The starting design is a 92-residue minibinder modelled against a DUF3168 domain-containing protein from Mycobacteriales. Its fifth strand pairs edge to edge with a target strand, and its first helix lies over that strand and the loops beside it.

Target sequence: MIIDIEVFTISYLAPLGAVRAEMPNVPPTPFWLVTRISGSDDGITDWGTIQVDVFAATRDGARVAARAMHARMLALTAKTVVATDEGPARIDHRRTLLTPAYLDYQDENLRRYVARYELASRLTAHPI

Starting design: QSIEDRLFDFMMENYDELRDLYRKAQKENPNGIITINLKGVTLIFTLRGRPTIVEEDDDDDKTYTVVYDYTVDVDGEEFEVVFVYKVSEDDQ

Folding the sequences together gives this model.
Amino acid sequence: MIIDIEVFTISYLAPLGAVRAEMPNVPPTPFWLVTRISGSDDGITDWGTIQVDVFAATRDGARVAARAMHARMLALTAKTVVATDEGPARIDHRRTLLTPAYLDYQDENLRRYVARYELASRLTAHPI
Amino acid sequence: QSIEDRLFDFMMENYDELRDLYRKAQKENPNGIITINLKGVTLIFTLRGRPTIVEEDDDDDKTYTVVYDYTVDVDGEEFEVVFVYKVSEDDQ
């Protein structure tokens, strides 16, 4: 049983608040949008890039929410487990590719910060 | 083989039983410290703040996802375990 690194990240960040894979019509603020933007799977290691877009009503609000998310991402270790009905999962490698940075957004009522992380998880075959 | 690897493998191998024991203990003591003994391993769960309720999956069924963020002591080694559960009215 294999948990996608996108699902892992959504679950791990969920204690921060509204963390989703899709932008709702009317997002709460602050809001964290998690997107897997690249990756490969060689049958041994699930490797990918996770982008987190952080939205708020003000630039300072988005920055604070982005810093909270970044601190939580940096706290990932080999002793961090996400446990779902499908099984436990963890991350074997984490690297920051882009520290949270401000990026304009088309909706003038929202301000956005963007970060990117490289994540890898060994595809541990566990089921019988 | 690191202790982190051994303890994760223990969780993988025993996950169904561990989840069931946890759910039973959580129902009996939702705000307290949860202690589980399984196959000679002692796990002590301490909740890190409040559970997070995640958006409803289906308006008609009123299904919610609840996220519990724990510090878990496993035979003296400290883990963070984020438990993610879907809760429905049928499970009440």
């Amino acid at each position: 049983m294999i948990i996608d690194i996108e699902v892992f990240t959504i679950s791990y960040l969920a204690p921060l608040g509204a963390v989703r894979a899709e932008m709702p019509n009317v997002p709460p603020t602050p809001f964290w949008l998690v997107t897997r933007i690249s990756g490969s799977d060689d049958g041994i290691t699930d490797w990918g890039t996770i982008q987190v877009d952080v939205f708020a009503a003000t630039r300072d609000g988005a920055r604070v929410a982005a810093r909270a998310m970044h601190a939580r991402m940096l706290a990932l270790t080999a002793k961090t487990v996400v446990a779902t009905d499908e099984g436990p999962a963890r991350i074997d490698h984490r690297r920051t590719l882009l520290t949270p940075a401000y990026l304009d957004y088309q909706d003038e009522n929202l301000r956005r910060y963007v970060a990117r992380y490289e994540l890898a998880s060994r595809l541990t075959a566990h089921p019988i | 083989q690191s202790i982190e690897d051994r303890l994760f493998d223990f969780m993988m191998e025993n996950y169904d039983e561990l989840r069931d024991l946890y759910r039973k203990a959580q129902k009996e003591n939702p705000n307290g410290i949860i202690t589980i003994n399984l196959k000679g391993v002692t796990l002590i769960f301490t909740l890190r703040g409040r559970p997070t309720i995640v958006e409803e999956d289906d308006d008609d069924d009123k299904t919610y996802t609840v996220v519990y963020d724990y510090t878990v002591d496993v035979d003296g080694e400290e883990f963070e375990v984020v438990f993610v559960y879907k809760v429905s009215e049928d499970d009440q």

All structures and changes in binding described here come from computation, with none measured in the laboratory.

In the binder's strand, Glu80, Val82 and Val84 form backbone hydrogen bonds to the target between Lys79 and Ala83. From the binder's helix, Phe8 covers target Val81 and Pro88 through Arg90, while Tyr15 rests on target Ala83, Thr84, Gly87 and Pro88. Salt bridges to target Arg72, Lys79, Asp85 and Arg90 border these contacts. This design is the current lead, against which substitutions are judged until another replaces it.

F8A/V84R is predicted to leave affinity about the same. Among the helix contacts, the binder's Ala8 keeps target Arg90 but gives up Val81, Pro88 and Ala89. The binder's Met12 now reaches target Ala89 and Arg90, which may compensate. In the binder's strand, Arg84 retains the valine's packing and backbone bond.

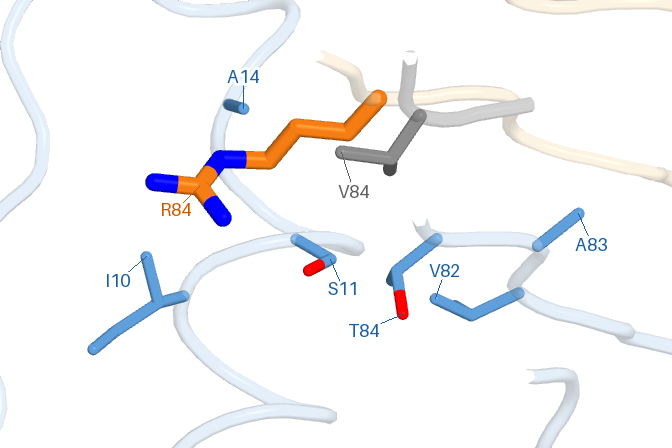
V84R beside target Ser11, Ala14 and Ala83, with the old side chain gray, the new one orange and the target blue. Each close-up shows one of several predicted models, with close polar atoms joined by dashes; the text follows the consensus of the predictions, so the two can differ.

E55W/F79T is expected to reduce affinity sharply, and no reliable bound arrangement emerges. The binder's Glu55 only grazes target Arg20 in the current lead, whereas its Phe79 lies against target Lys79. Threonine may offer too little surface for the lysine's hydrocarbon stem, though the tryptophan could also contribute.

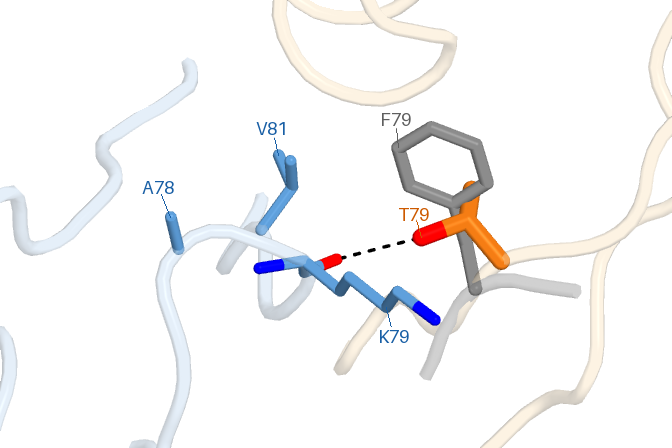
F79T with target Ala78, Lys79 and Val81.

With E77Q/V82W, predicted binding is again far weaker, and the binder cannot be placed with confidence. Glutamine removes the charge that pairs with target Lys79. Tryptophan replaces a compact valine in the middle of the binder's paired strand, where its bulk could plausibly force the backbones apart.

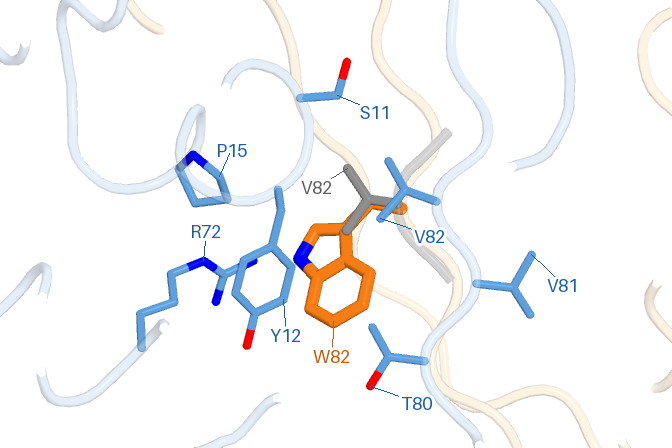
V82W among target Ser11, Tyr12, Pro15 and Val82.

The modelled interface deteriorates with F8V/E55W. The binder's Val8 touches only target Arg90, and its Met11 loses target Val81, leaving that hydrophobic patch less covered. The binder's Trp55 makes a backbone hydrogen bond to target Arg20, so this tryptophan is at least compatible with a bound pose.

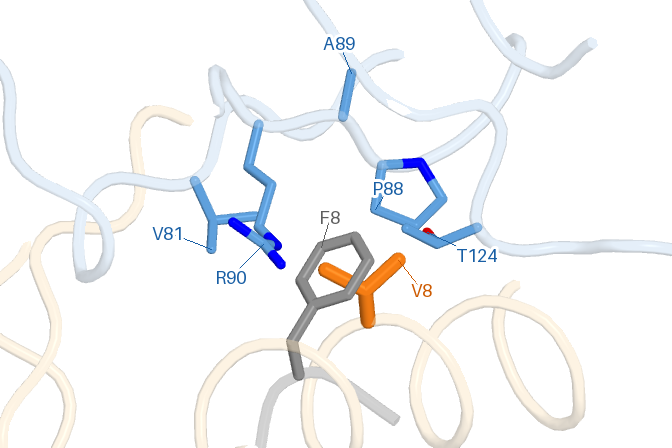
F8V facing target Val81, Pro88, Ala89 and Arg90.

N37T/T52V is predicted to bind more tightly and becomes the current lead. Binder position 37 has no lasting target contact with either residue. At binder position 52, a threonine that skims target Ala14 and Pro15 gives way to a valine that packs against Pro15, as the binder's Val82 now does too. Exchanging a hydroxyl for a methyl suits this nonpolar spot and is the likelier source of the gain, although neither substitution is tested alone.

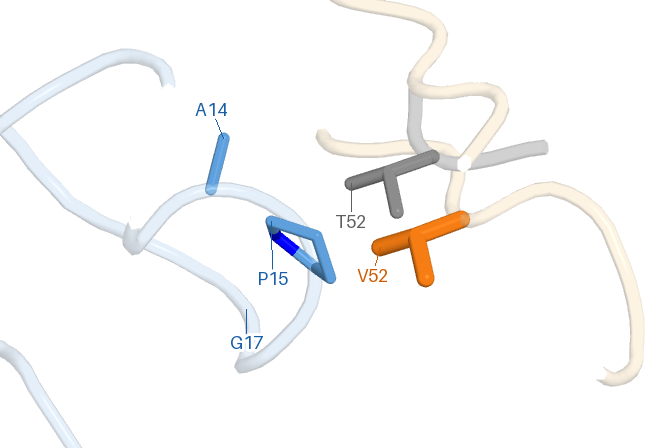
T52V next to target Ala14, Pro15 and Gly17.

V81I/Y85F makes no appreciable difference to predicted affinity. The binder's Ile81 sits on target Val81 just as the valine does, and its Phe85 merely brushes target Asp85. Both substitutions are conservative, and neither finds much new surface.

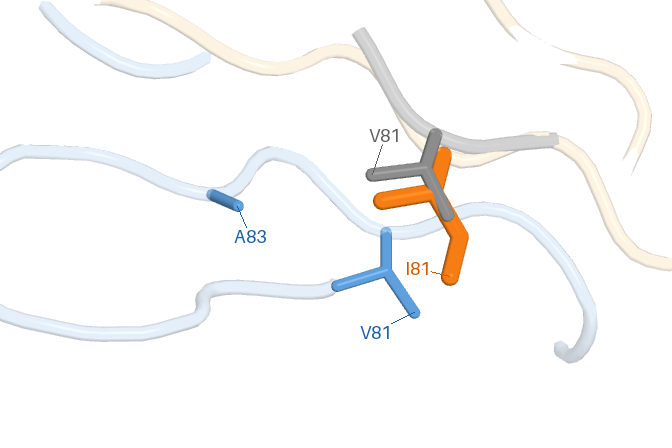
V81I opposite target Val81 and Ala83.

M12Q/E80G is also expected to bind about as well as the current lead. The binder's Gln12 still rests on target Pro88. Its Gly80 gives up the salt bridge to target Arg72 but keeps the backbone bonds to target Lys79 and Val81, suggesting that the main chain matters more here than the charge.

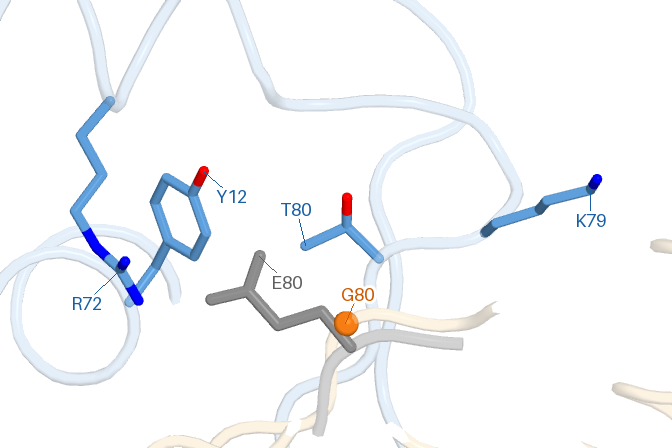
E80G near target Tyr12, Arg72, Lys79 and Thr80.

For E56F/D57E, the modelled interface is neither better nor worse. In this binder loop, Phe56 trades a salt bridge with target Arg20 for packing against target Ala18, Arg20 and Phe31, and Glu57 finds no stable partner. The exchange of charge pairing for nonpolar contact appears roughly even.

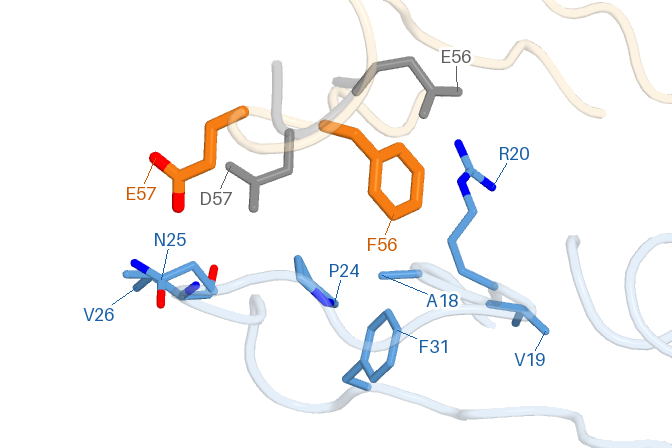
E56F/D57E alongside target Ala18, Arg20, Pro24, Val26 and Phe31.

E4I/F8Q is predicted to bind more weakly. The binder's Ile4 preserves contact with target Lys79. Its Gln8 hydrogen-bonds to target Arg90 and the Ala78 backbone but abandons target Val81, Pro88 and Ala89. The new polar bonds seem a poor replacement for the ring's packing.

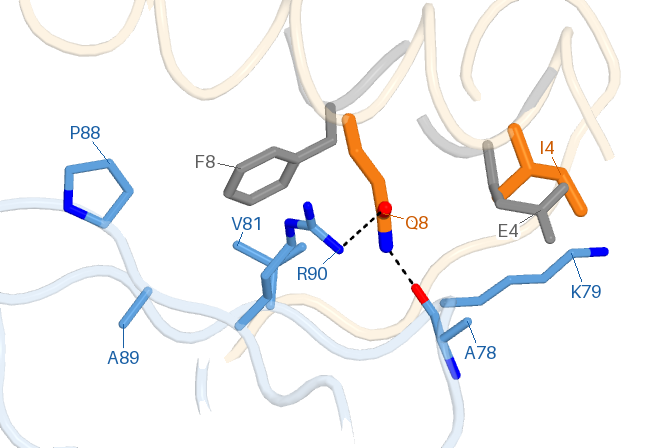
E4I/F8Q with target Ala78, Lys79, Val81 and Arg90.

Predicted affinity holds steady with R19Y/V52M. The binder's Tyr19 leans on target Asp85 instead of hydrogen-bonding to its backbone, while its Met52 keeps target Pro15 and extends to Gly17. A longer nonpolar side chain thus appears acceptable at position 52, with no evident advantage.

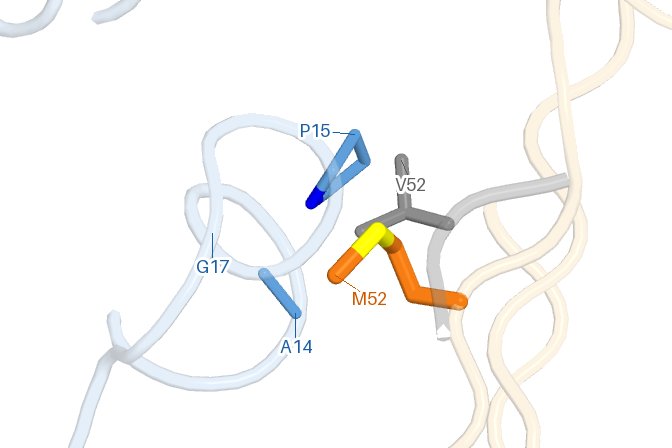
V52M over target Ala14, Pro15 and Gly17.

D5E/F8V is expected to reduce affinity. The binder's Glu5 keeps the negative charge yet fails to reproduce the salt bridge to target Arg90. Its Val8 again reaches only that arginine, and the Val81 residues of the two chains lose contact. Both substitutions remove interactions, so either could be responsible.

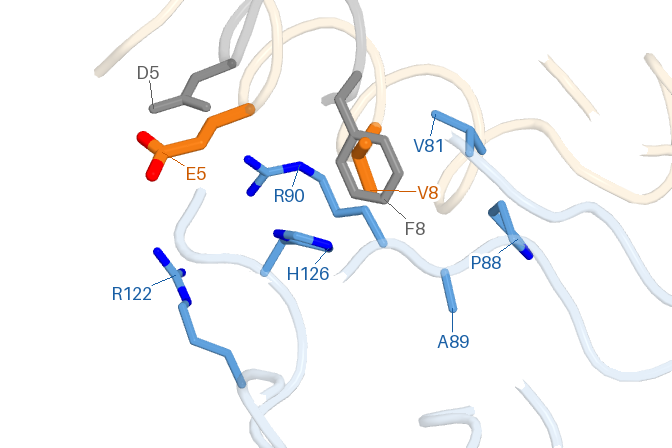
D5E/F8V near target Val81, Pro88, Arg90 and Arg122.

The modelled interface deteriorates severely with Y15S/F79K, leaving no trustworthy pose. Serine is too small to reproduce the binder tyrosine's broad packing and probably its hydrogen bond to the target Thr84 backbone. Lysine at binder position 79 would put a positive charge beside target Lys79. Two aromatic contacts go at once, and their costs cannot be separated.

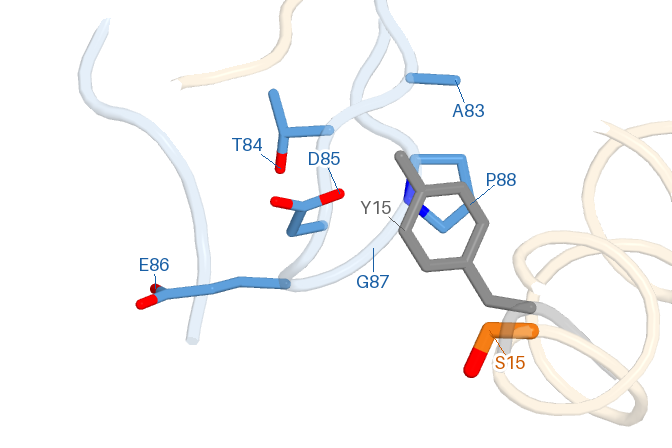
Y15S at the target stretch from Ala83 to Pro88.

E55D/F79H is predicted to weaken binding. The binder's Asp55 loses what is only a marginal contact. Its His79 touches target Lys79 and hydrogen-bonds to that residue's backbone, but no longer reaches target Val81, and the neighbouring binder Glu80 loses its backbone bond to target Lys79. A more polar ring may seat this end of the strand less well.

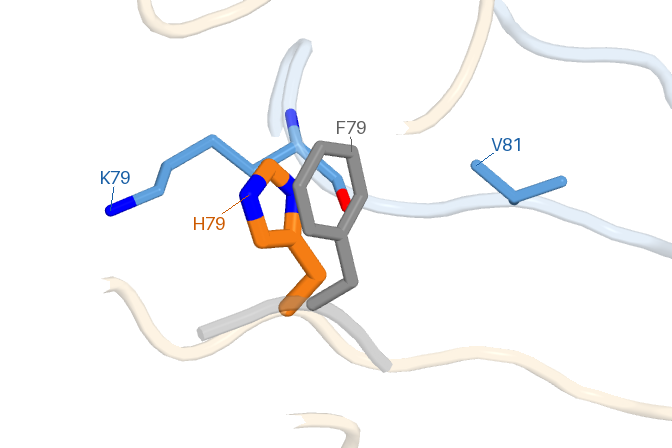
F79H beside target Lys79 and Val81.

E77Y/F79H likewise lowers expected affinity. The binder's Tyr77 cannot maintain the salt bridge to target Lys79, and its His79 scarcely meets that lysine. The backbone bond from binder Glu80 to target Lys79 again disappears, which points to the histidine shared by the two designs.

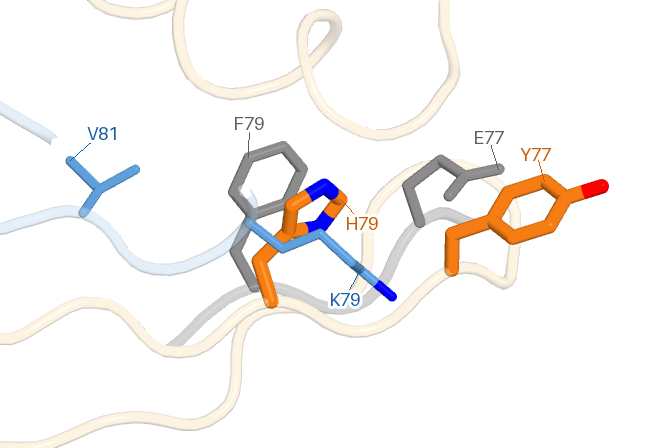
E77Y/F79H with target Lys79 and Val81.

V52G/V81R is predicted to bind far more weakly, with no dependable placement on the target. Glycine removes the binder side chain that covers target Pro15 and may loosen its own strand. Arginine brings a long, charged group to the nonpolar contact with target Val81. Either could explain the loss.

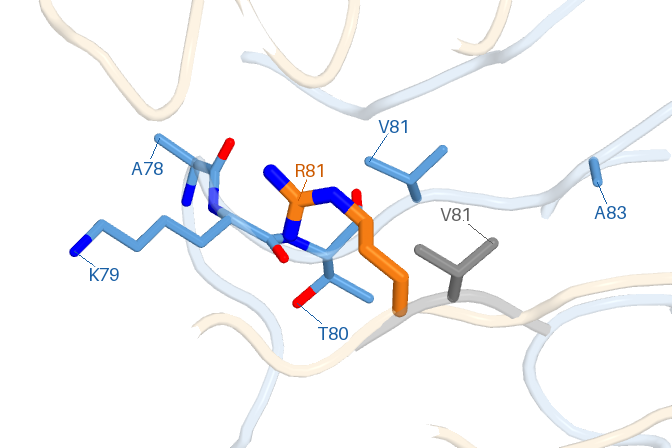
V81R, laid onto the earlier design's pose, near target Lys79, Val81 and Ala83.

F8Y/E80W is expected to reduce affinity. The binder's Tyr8 keeps most of the phenylalanine's contacts but loses target Pro88. Its Trp80 preserves the backbone pairing and swaps the salt bridge for packing on target Tyr12, Arg72, Ala75 and Thr80. With so much contact retained or added, the cause of the decline is unclear.

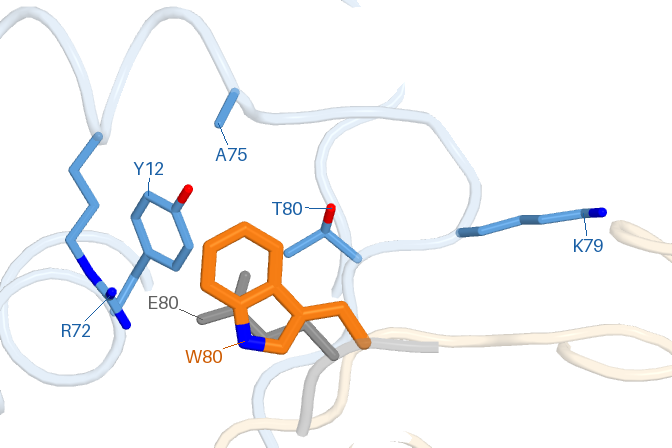
E80W among target Tyr12, Arg72, Ala75 and Thr80.

The modelled interface improves with R19M/E78D, which becomes the current lead. The binder's Met19 drops the hydrogen bond to the target Asp85 backbone, and its Asp78 hardly touches target Lys79, like the glutamate before it. Elsewhere, binder Met11 gains target Pro88 and binder Val84 recovers its backbone bond to target Ala83. Those shifts also occur in designs that do not improve, so the contacts leave the gain unexplained.

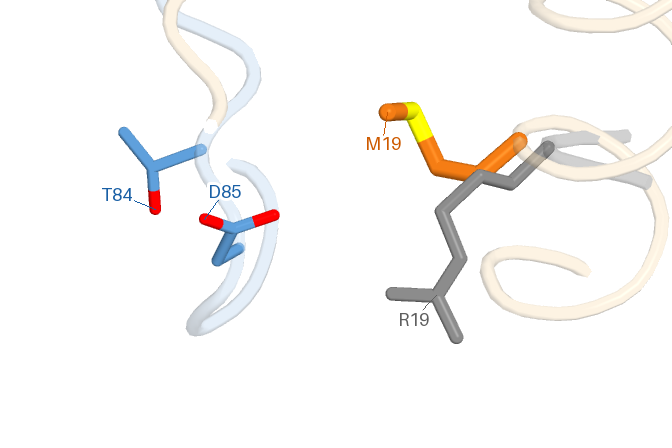
R19M near target Thr84 and Asp85.

M12A/E77H leaves predicted binding essentially unchanged. The binder's Ala12 still meets target Pro88 but not Met1, and its His77 forgoes the salt bridge to target Lys79. New contacts from binder Val54 and Glu56 to target Gly17, Ala18 and Arg20 may offset these losses.

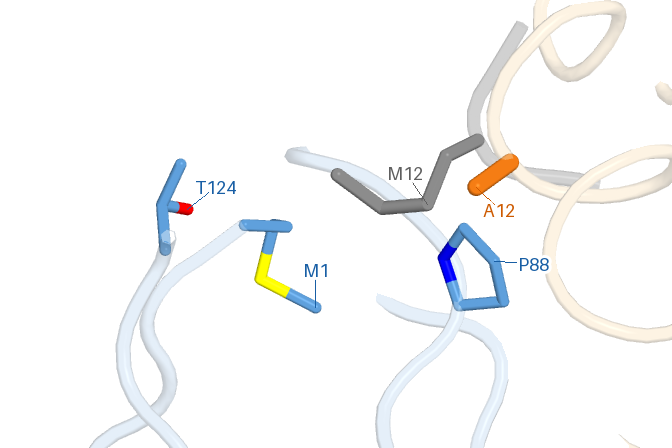
M12A with target Met1, Pro88 and Thr124.

No clear change in affinity is predicted for R50K/V67A. Binder position 50 stays out of regular contact, while the binder's Ala67 holds target Ala14 and releases Pro15. Binder Val52 and Val82 still cover that proline, which may be why the smaller side chain is tolerated.

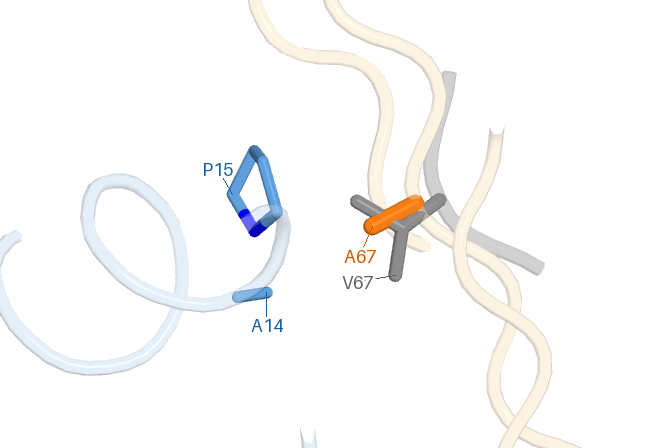
V67A against target Ala14 and Pro15.

The best design overall carries R19M/N37T/T52V/E78D. It has a confidently modelled interface and is predicted to bind more tightly than the starting design.

Final sequence: QSIEDRLFDFMMENYDELMDLYRKAQKENPNGIITITLKGVTLIFTLRGRPVIVEEDDDDDKTYTVVYDYTVDVDGEDFEVVFVYKVSEDDQ

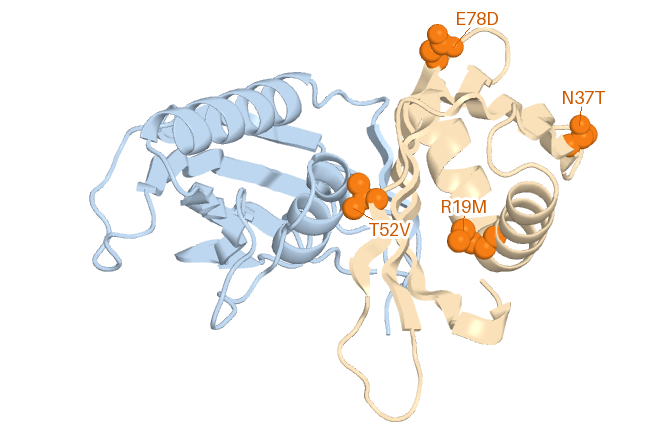
The whole final complex, with the target pale blue, the binder pale orange and the side chains that differ from the start as orange spheres.

The predictions favor a binder that pairs its backbone with target Lys79 through Ala83 and covers the nonpolar surfaces on either side. Because every substitution is made as part of a pair, preferences at single positions remain inferences. On the binder, they point to compact hydrophobic residues at 81 and 82, valine or methionine at 52 over target Pro15, and phenylalanine at 79 against target Lys79. Tyr15 is worth keeping over target Thr84 to Pro88, though it is replaced only once. Phenylalanine is the safest choice at binder position 8: designs with valine, glutamine or tyrosine there all fare worse, although one with alanine holds level.

The models are more forgiving at binder positions 12, 56 and 67, and the salt bridges from binder Glu77 and Glu80 can each be lost without an evident net cost. They argue against great bulk at binder position 82, positive charge at 79 or 81, and giving up hydrophobic coverage in exchange for extra hydrogen bonds.